Engineer: The target is formamidopyrimidine-DNA glycosylase (MutM) from Thermomicrobium roseum: PELPEVETIRRTLAPVLIGALVIGALRGEHPEDILLDPWPVFARRVRRHRIVALERRGKYLAARFEDGDRLVIHLGMTGELRLSHPATAPGKHCHLALVLRSLRPLPPSLVDQRQRFLLRYLDIRRFGRIALLDQAGWETFTARLGPEPLDPTLDPRALWSRLRERRTAIKAALLDQALLAGIGNIYADEALFQARLHPARRCQTLSLDEVERLLVALRTVLSAAIENAGTTIRDYRDGQGRAGSFQSRLQVYGKPAGTPCPRCGTGLARIRIAGRSSVFCPRCQPLH

The starting nanobody, numbered sequentially along its chain, is: EVQLVESGGGLVQPGGSLRLSCAASGFTFSDYTMGWFRQAPGQEREFVAAITSSGDSTDYSDSAKGRFTISRDNAKNTVYLQMNSLKPEDTGVYFCARGISEYYESGMDVWGQGTQVTVSS

Co-folded model of the target and the binder:
Amino acid sequence: PELPEVETIRRTLAPVLIGALVIGALRGEHPEDILLDPWPVFARRVRRHRIVALERRGKYLAARFEDGDRLVIHLGMTGELRLSHPATAPGKHCHLALVLRSLRPLPPSLVDQRQRFLLRYLDIRRFGRIALLDQAGWETFTARLGPEPLDPTLDPRALWSRLRERRTAIKAALLDQALLAGIGNIYADEALFQARLHPARRCQTLSLDEVERLLVALRTVLSAAIENAGTTIRDYRDGQGRAGSFQSRLQVYGKPAGTPCPRCGTGLARIRIAGRSSVFCPRCQPLH
Amino acid sequence: EVQLVESGGGLVQPGGSLRLSCAASGFTFSDYTMGWFRQAPGQEREFVAAITSSGDSTDYSDSAKGRFTISRDNAKNTVYLQMNSLKPEDTGVYFCARGISEYYESGMDVWGQGTQVTVSS
């Protein structure tokens, strides 16, 4: 999950989670691979906390409690948050759950007679992480992240100034969460295609006009992905368990080399940047 | 203090093998995802392999799949990278890293100093 998937999860969980009281937690199969806190500490600290906001910073989801503590979640590659009725079996790869009580009416398929429901964390690969952070910890953590690409106040000139100090490929820079938060392999390839920029272009060679085009392309692609509930290649699901639909709109990501470019028909090319496959059109995205 | 110390690098011929070790201290090693990254001169540091805290699940870059194996020994506070069928493009400094979230570079909060691997004929 990248920014659009995490934002979609935030939007689809927020109506259910905001206002809910955490009354307990349940152990699953391998909470030790997911939690940064020992189970007894985690279970004690989440209990009797009301969720007042559901926030996103880059690829991180944060449930903020009324006392300012946050439950911070990174889904890794295969993490899933799933709402369930307390009587529903957890299924495979469930590593923990919160037991919540709702302040508002919810469907009987989701809540029991005491208005309780579960938020389960499932993760096939177990590379997701969950941590409890106080306000100071959250501030320290988020200071390491770059600005949000969808923030309308993000100045293209400021981004350009930072890129001029780098000699690396632009795609590698886009994957750096300290430069811009929330961009991964899918949306980097899609945005570079839309901006007509070669993924191996050296950051210091980009003009201000090219950086402005890139930022517009990022915003366009990320917003469209959010409108289509994100991209599901294999495992991503929203807060209601539904697959995203943006995968049918991908222009270059994941396409085999030689696939006709959707803009000009030239065979798409593939190279490796920062250990990741990058797909691009050599005609639309010239290196020079 | 939290430390990661890599060892096992060196000069090797193409097709050869090396085993890298990373000794961890100053934290509860078994609570953390661990990763290996590498950096060639003039390039960004790139992901090579990751392993969960329990050791039950691993992931590899496309270039490492089938040739490299990440493992860990939680009793010895050590993570390993077995590198087989080495190619000149594997040349670089190899870093051990402790993961706090995702296994990308930005999800790593502690890094070792690195060990040099050189593959040349």

Analyst: All structures and binding effects discussed here are computed predictions, not measurements.

Engineer: Is it harmful or helpful to give the binder tryptophan in place of Thr33 and serine in place of Glu102?

Analyst: Harmful, the predictions say, so the starting design remains the parent sequence. Thr33 in CDR1 rests against target Phe127, while Glu102 in CDR3 forms a salt bridge with target Lys59 and touches His74. The variant yields no reliable bound structure. Crowding or the lost charge could be responsible, but neither change is tested alone.

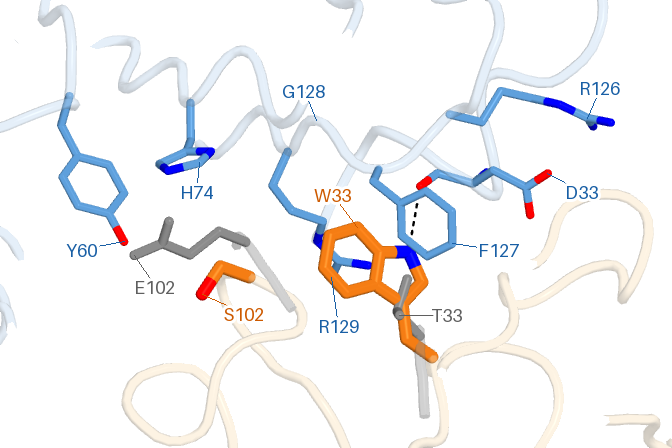
Tryptophan in place of Thr33 and serine in place of Glu102 near target Phe127 and His74, with old side chains gray, new ones orange and target residues blue. Dashes in these pictures mark polar contacts in a single prediction; the description keeps to bonds found in a majority of the models.

Engineer: Would a variant bind less well with leucine in place of Ala50, arginine in place of Ser53, and tryptophan in place of both Ser101 and Ser106?

Analyst: No, it is predicted to bind far better, and becomes the parent sequence. In CDR3, Ser101 touches target Tyr60 and His74. Trp101 gives up a hydrogen bond to Tyr60 but lies against both residues, plus Val72, Arg129, Ala131 and Phe141. Trp106 extends its position's reach from target Gln177 to Leu175 and Asp176.

In CDR2, Leu50 still meets target Phe127. Arg53 hydrogen-bonds to the backbone of target Glu32 and Leu35, though it loses serine's bond to Asp33 and approaches the like-charged Arg129. The large rings plausibly cover surface that serine leaves bare, but the gain belongs to the four changes together.

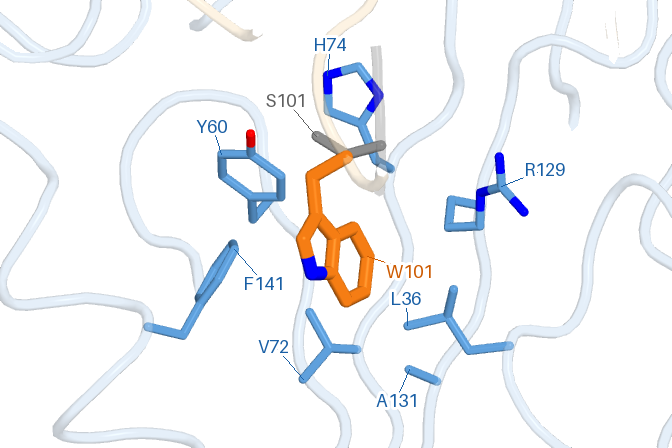
Tryptophan in place of Ser101, among target Tyr60, Val72, His74, Arg129, Ala131 and Phe141.

Engineer: Determine whether binding rises with glutamine in place of Leu50.

Analyst: No, predicted binding falls slightly, so leucine stays. Both side chains touch target Phe127, and a polar amide probably suits that ring less well than a hydrocarbon does.

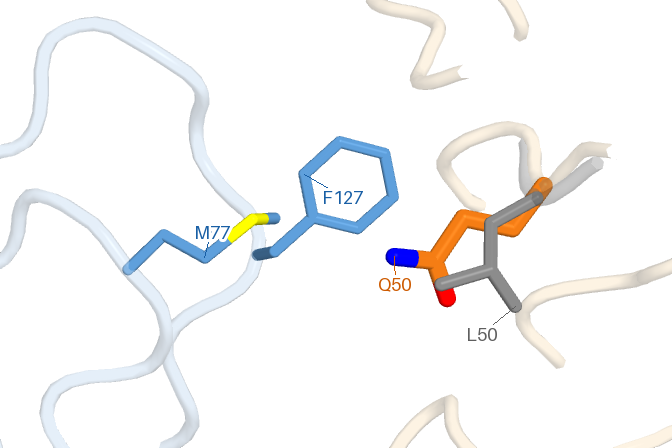
Glutamine in place of Leu50, with target Met77 and Phe127.

Engineer: Any benefit from alanine in place of Leu50, glutamate in place of Ile100 and proline in place of Glu102?

Analyst: None. The set is a predicted liability and is dropped. Ala50 still touches target Phe127. Glu100 keeps the backbone hydrogen bond to target Arg129 but brings a charge against nonpolar Leu36. Pro102 meets target His74 and loses glutamate's hydrogen bond to Tyr60. Either CDR3 change could be costly.

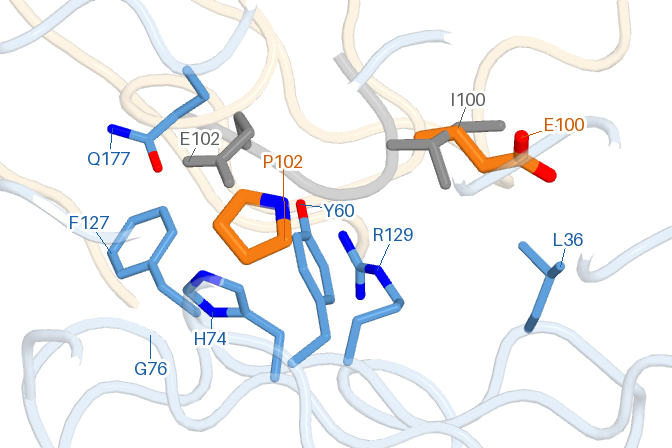
Proline in place of Glu102 and glutamate in place of Ile100, with target Leu36, Tyr60, His74 and Arg129.

Engineer: Does the binder attach better with isoleucine in place of Leu50?

Analyst: No, about as before in the model, and leucine stays. Isoleucine offers target Phe127 a similarly sized nonpolar group. A salt bridge appears between binder Asp62 and target Arg272, without a net gain.

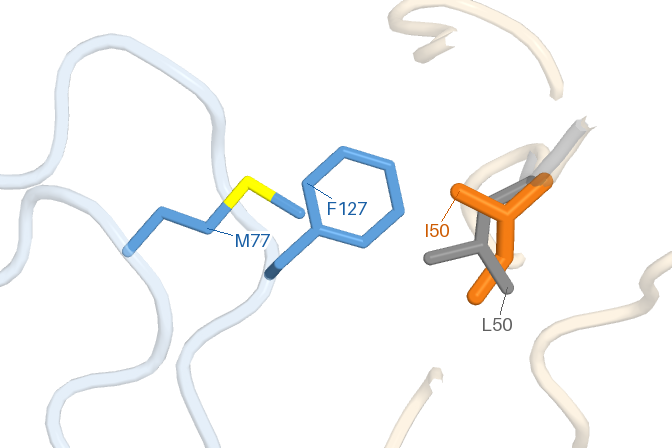
Isoleucine in place of Leu50, with target Met77 and Phe127.

Engineer: Is valine in place of Leu50 harmful or helpful?

Analyst: Slightly helpful, by prediction, so valine enters the parent sequence. It keeps the contact with target Phe127. No new contact explains the gain, though a smaller nonpolar side chain may fit more easily.

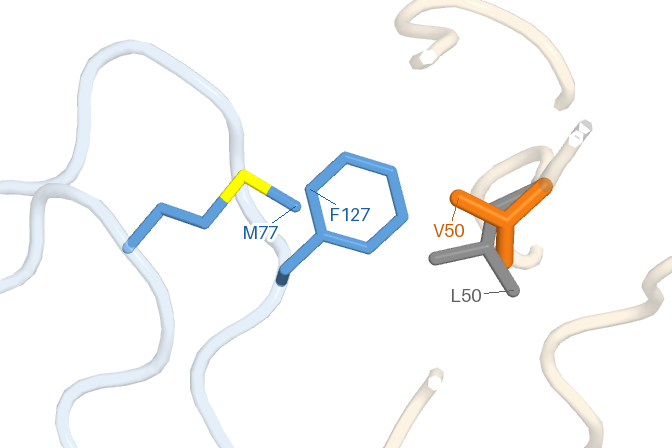
Valine in place of Leu50, with target Met77 and Phe127.

Engineer: Would asparagine in place of Ser54 and methionine in place of Tyr103 weaken binding?

Analyst: No, predicted binding is about the same, and neither is kept. Asn54, like serine, hydrogen-bonds to target Asp33. Met103 loses tyrosine's hydrogen bond to the backbone of target Met77 but still covers Gly76, Met77 and Phe127, suggesting that coverage matters more here.

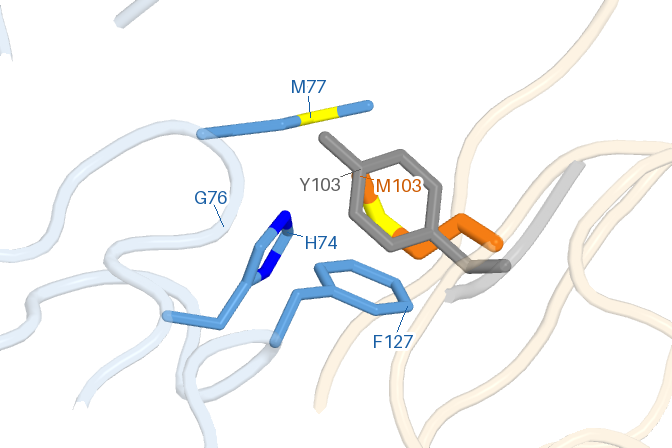
Methionine in place of Tyr103, with target Gly76, Met77 and Phe127.

Engineer: Determine whether binding rises with alanine in place of Val50, serine in place of Gly99 and proline in place of Ile100.

Analyst: No, computed binding falls sharply, and the parent sequence stands. Ala50 still meets target Phe127, and Ser99 only grazes target Arg129. Pro100 retains the backbone bond to Arg129 but loses target Leu36. Neighbouring binder Trp101 also loses Leu36, along with its backbone bond to target His74. Proline's rigid ring may distort the loop.

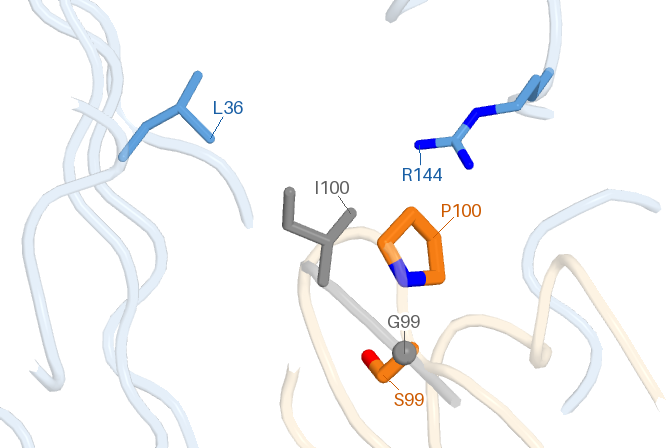
Proline in place of Ile100 and serine in place of Gly99, with target Leu36 and Arg144.

Engineer: Any benefit from alanine in place of Val50, valine in place of Ile100 and tyrosine in place of Val110?

Analyst: No predicted benefit and no harm, so none carries forward. Ala50 keeps target Phe127, and Val100, branched and nonpolar like isoleucine, keeps target Leu36 and Arg129. Binder position 110 makes no lasting contact either way.

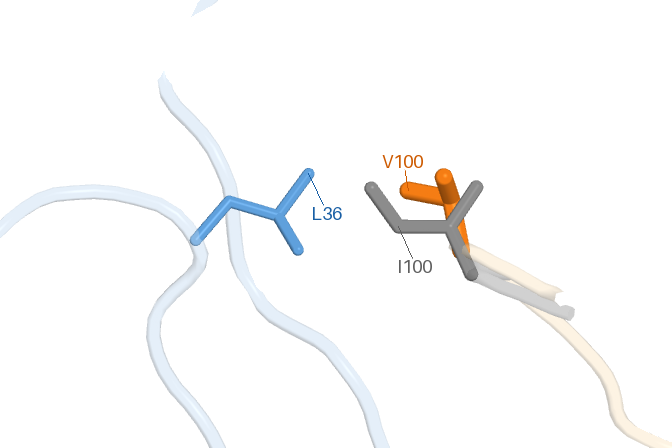
Valine in place of Ile100, beside target Leu36.

Engineer: Does the binder attach better with alanine in place of Val50, tryptophan in place of Tyr104 and tyrosine in place of Trp106?

Analyst: No, it is expected to attach about as before, and the parent sequence holds. Ala50 again touches target Phe127. Trp104 stays against target Arg276 but loses Met77, while Tyr106 still covers target Asp176 and Gln177. One large aromatic side chain seems able to replace another at these sites.

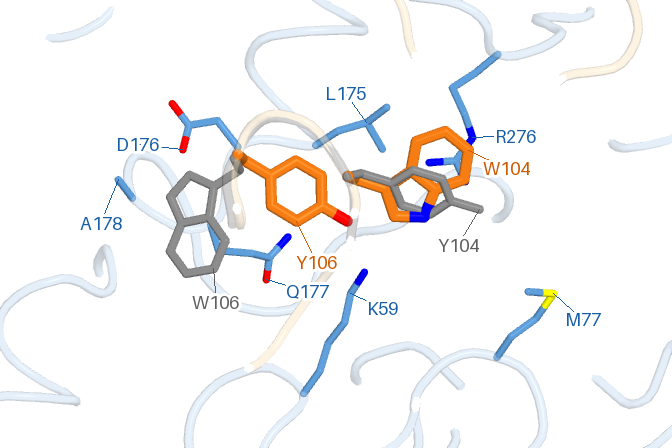
Tyrosine in place of Trp106 and tryptophan in place of Tyr104, with target Met77, Asp176, Gln177 and Arg276.

Engineer: Is alanine in place of Val50, with serine in place of Gly99, harmful or helpful?

Analyst: Helpful, according to the model, and both join the parent sequence. Ala50 keeps target Phe127, which binder Asp59 now touches too. Ser99, like glycine, has no stable target contact, so the contacts explain little. Serine might steady the loop, but its effect is not isolated. The earlier variant with this pair differs only by Pro100, which points to proline as the cause of that large predicted loss.

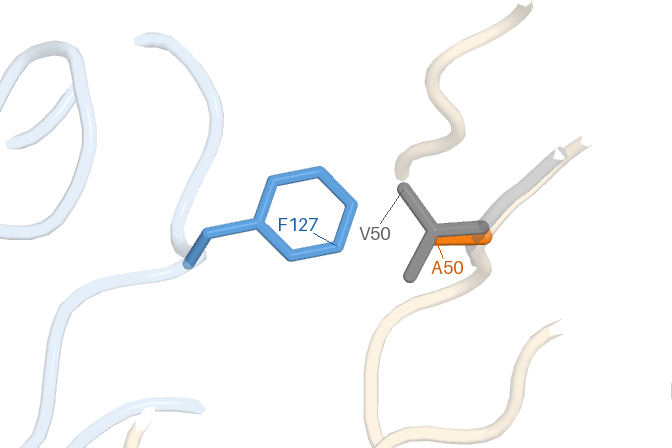
Alanine in place of Val50, beside target Phe127.

Engineer: Would a variant with glutamate in place of Lys65 bind less well?

Analyst: No, about as well by prediction, and lysine stays. Neither side chain at this framework position engages the target consistently, which probably explains why reversing the charge matters little.

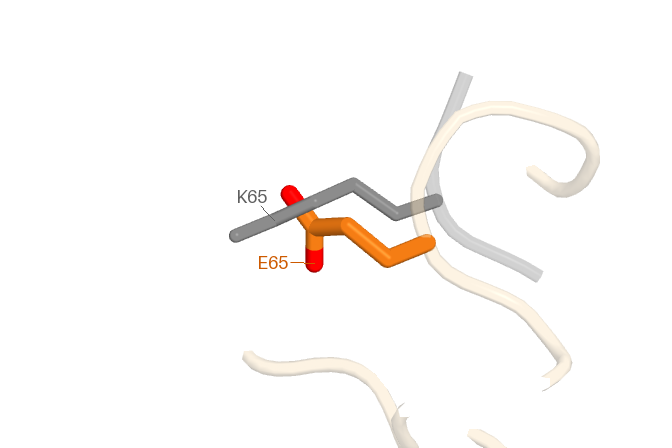
Glutamate in place of Lys65, with no target residue near enough to draw.

Engineer: Determine whether binding rises with methionine in place of Thr33, glutamate in place of Lys65 and threonine in place of Ile100.

Analyst: No, modelled binding stays flat, and none is adopted. Met33 keeps target Phe127 and leans on Arg129 instead of hydrogen-bonding to it. Thr100 preserves the backbone bond to target Arg129 and touches Leu36, perhaps because it branches like isoleucine. Glu65 remains off the interface.

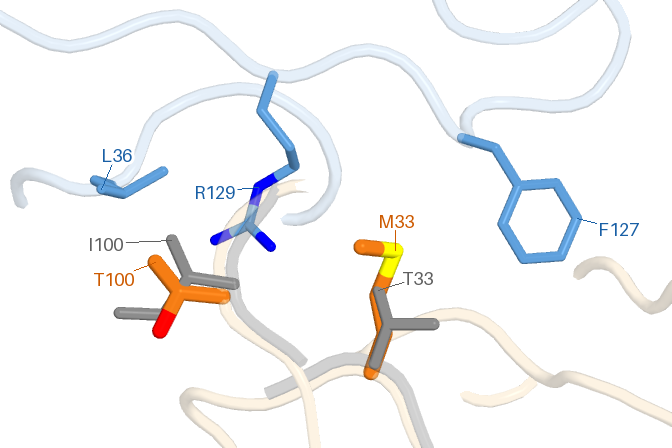
Methionine in place of Thr33 and threonine in place of Ile100, with target Leu36, Phe127 and Arg129.

Engineer: Any benefit from just methionine in place of Thr33 and glutamate in place of Lys65?

Analyst: Neither benefit nor harm is predicted, so the parent sequence is unchanged. Glu65 again finds no partner, and Met33 touches target Phe127 but loses the bond to Arg129. The backbone of binder Asp31 gains a bond to that arginine, possibly compensating.

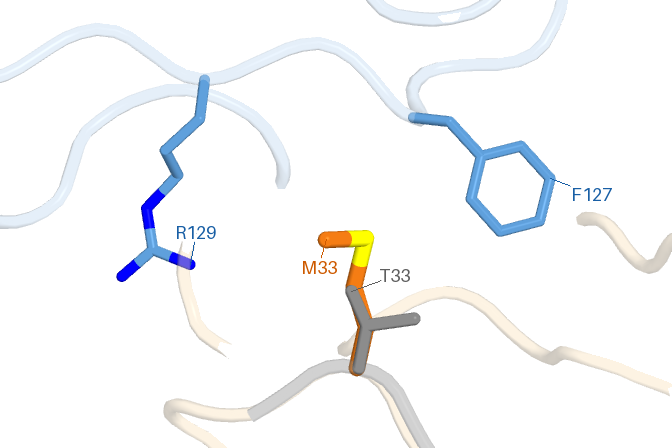
Methionine in place of Thr33, with target Phe127 and Arg129.

Engineer: Which design comes out best overall?

Analyst: The one with arginine in place of Ser53, serine in place of Gly99, and tryptophan in place of Ser101 and Ser106. It is predicted to bind far better than the start, with moderate confidence in the interface: EVQLVESGGGLVQPGGSLRLSCAASGFTFSDYTMGWFRQAPGQEREFVAAITRSGDSTDYSDSAKGRFTISRDNAKNTVYLQMNSLKPEDTGVYFCARSIWEYYEWGMDVWGQGTQVTVSS

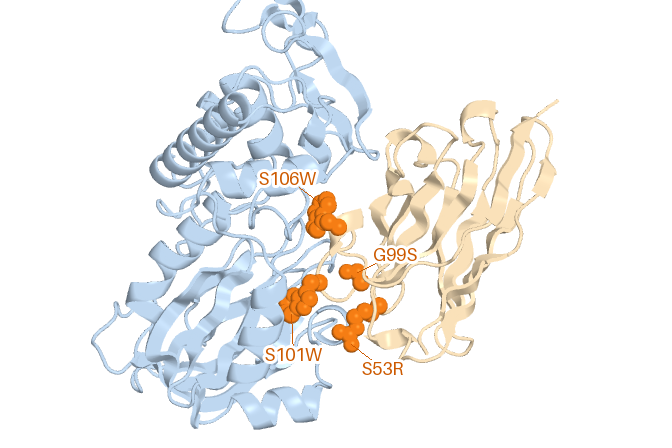
The whole final complex, with the target pale blue, the binder pale orange and side chains that differ from the start as orange spheres.

Engineer: What does this target want from a binder?

Analyst: The predictions favor large side chains in CDR3: Trp101 against target Tyr60, His74 and Phe141, tyrosine or methionine at 103 over target Met77, and aromatics at 104 and 106 against target Arg276 and Gln177, respectively. Beside target Phe127, they favor a small nonpolar residue at binder position 50, with alanine paired with Ser99 faring best. The best design also keeps polar CDR2 contacts: Arg53 and Ser54 bond to the target's stretch from Glu32 to Leu35, while Asp56 and Asp59 pair with target Arg126 and Arg125.

Binder position 100 appears to accept isoleucine, valine or threonine, but the predictions weigh heavily against proline there, and slightly against glutamine at 50. They also disfavor Trp33 with Ser102, and the set containing Glu100 and Pro102, though the individual culprits remain uncertain.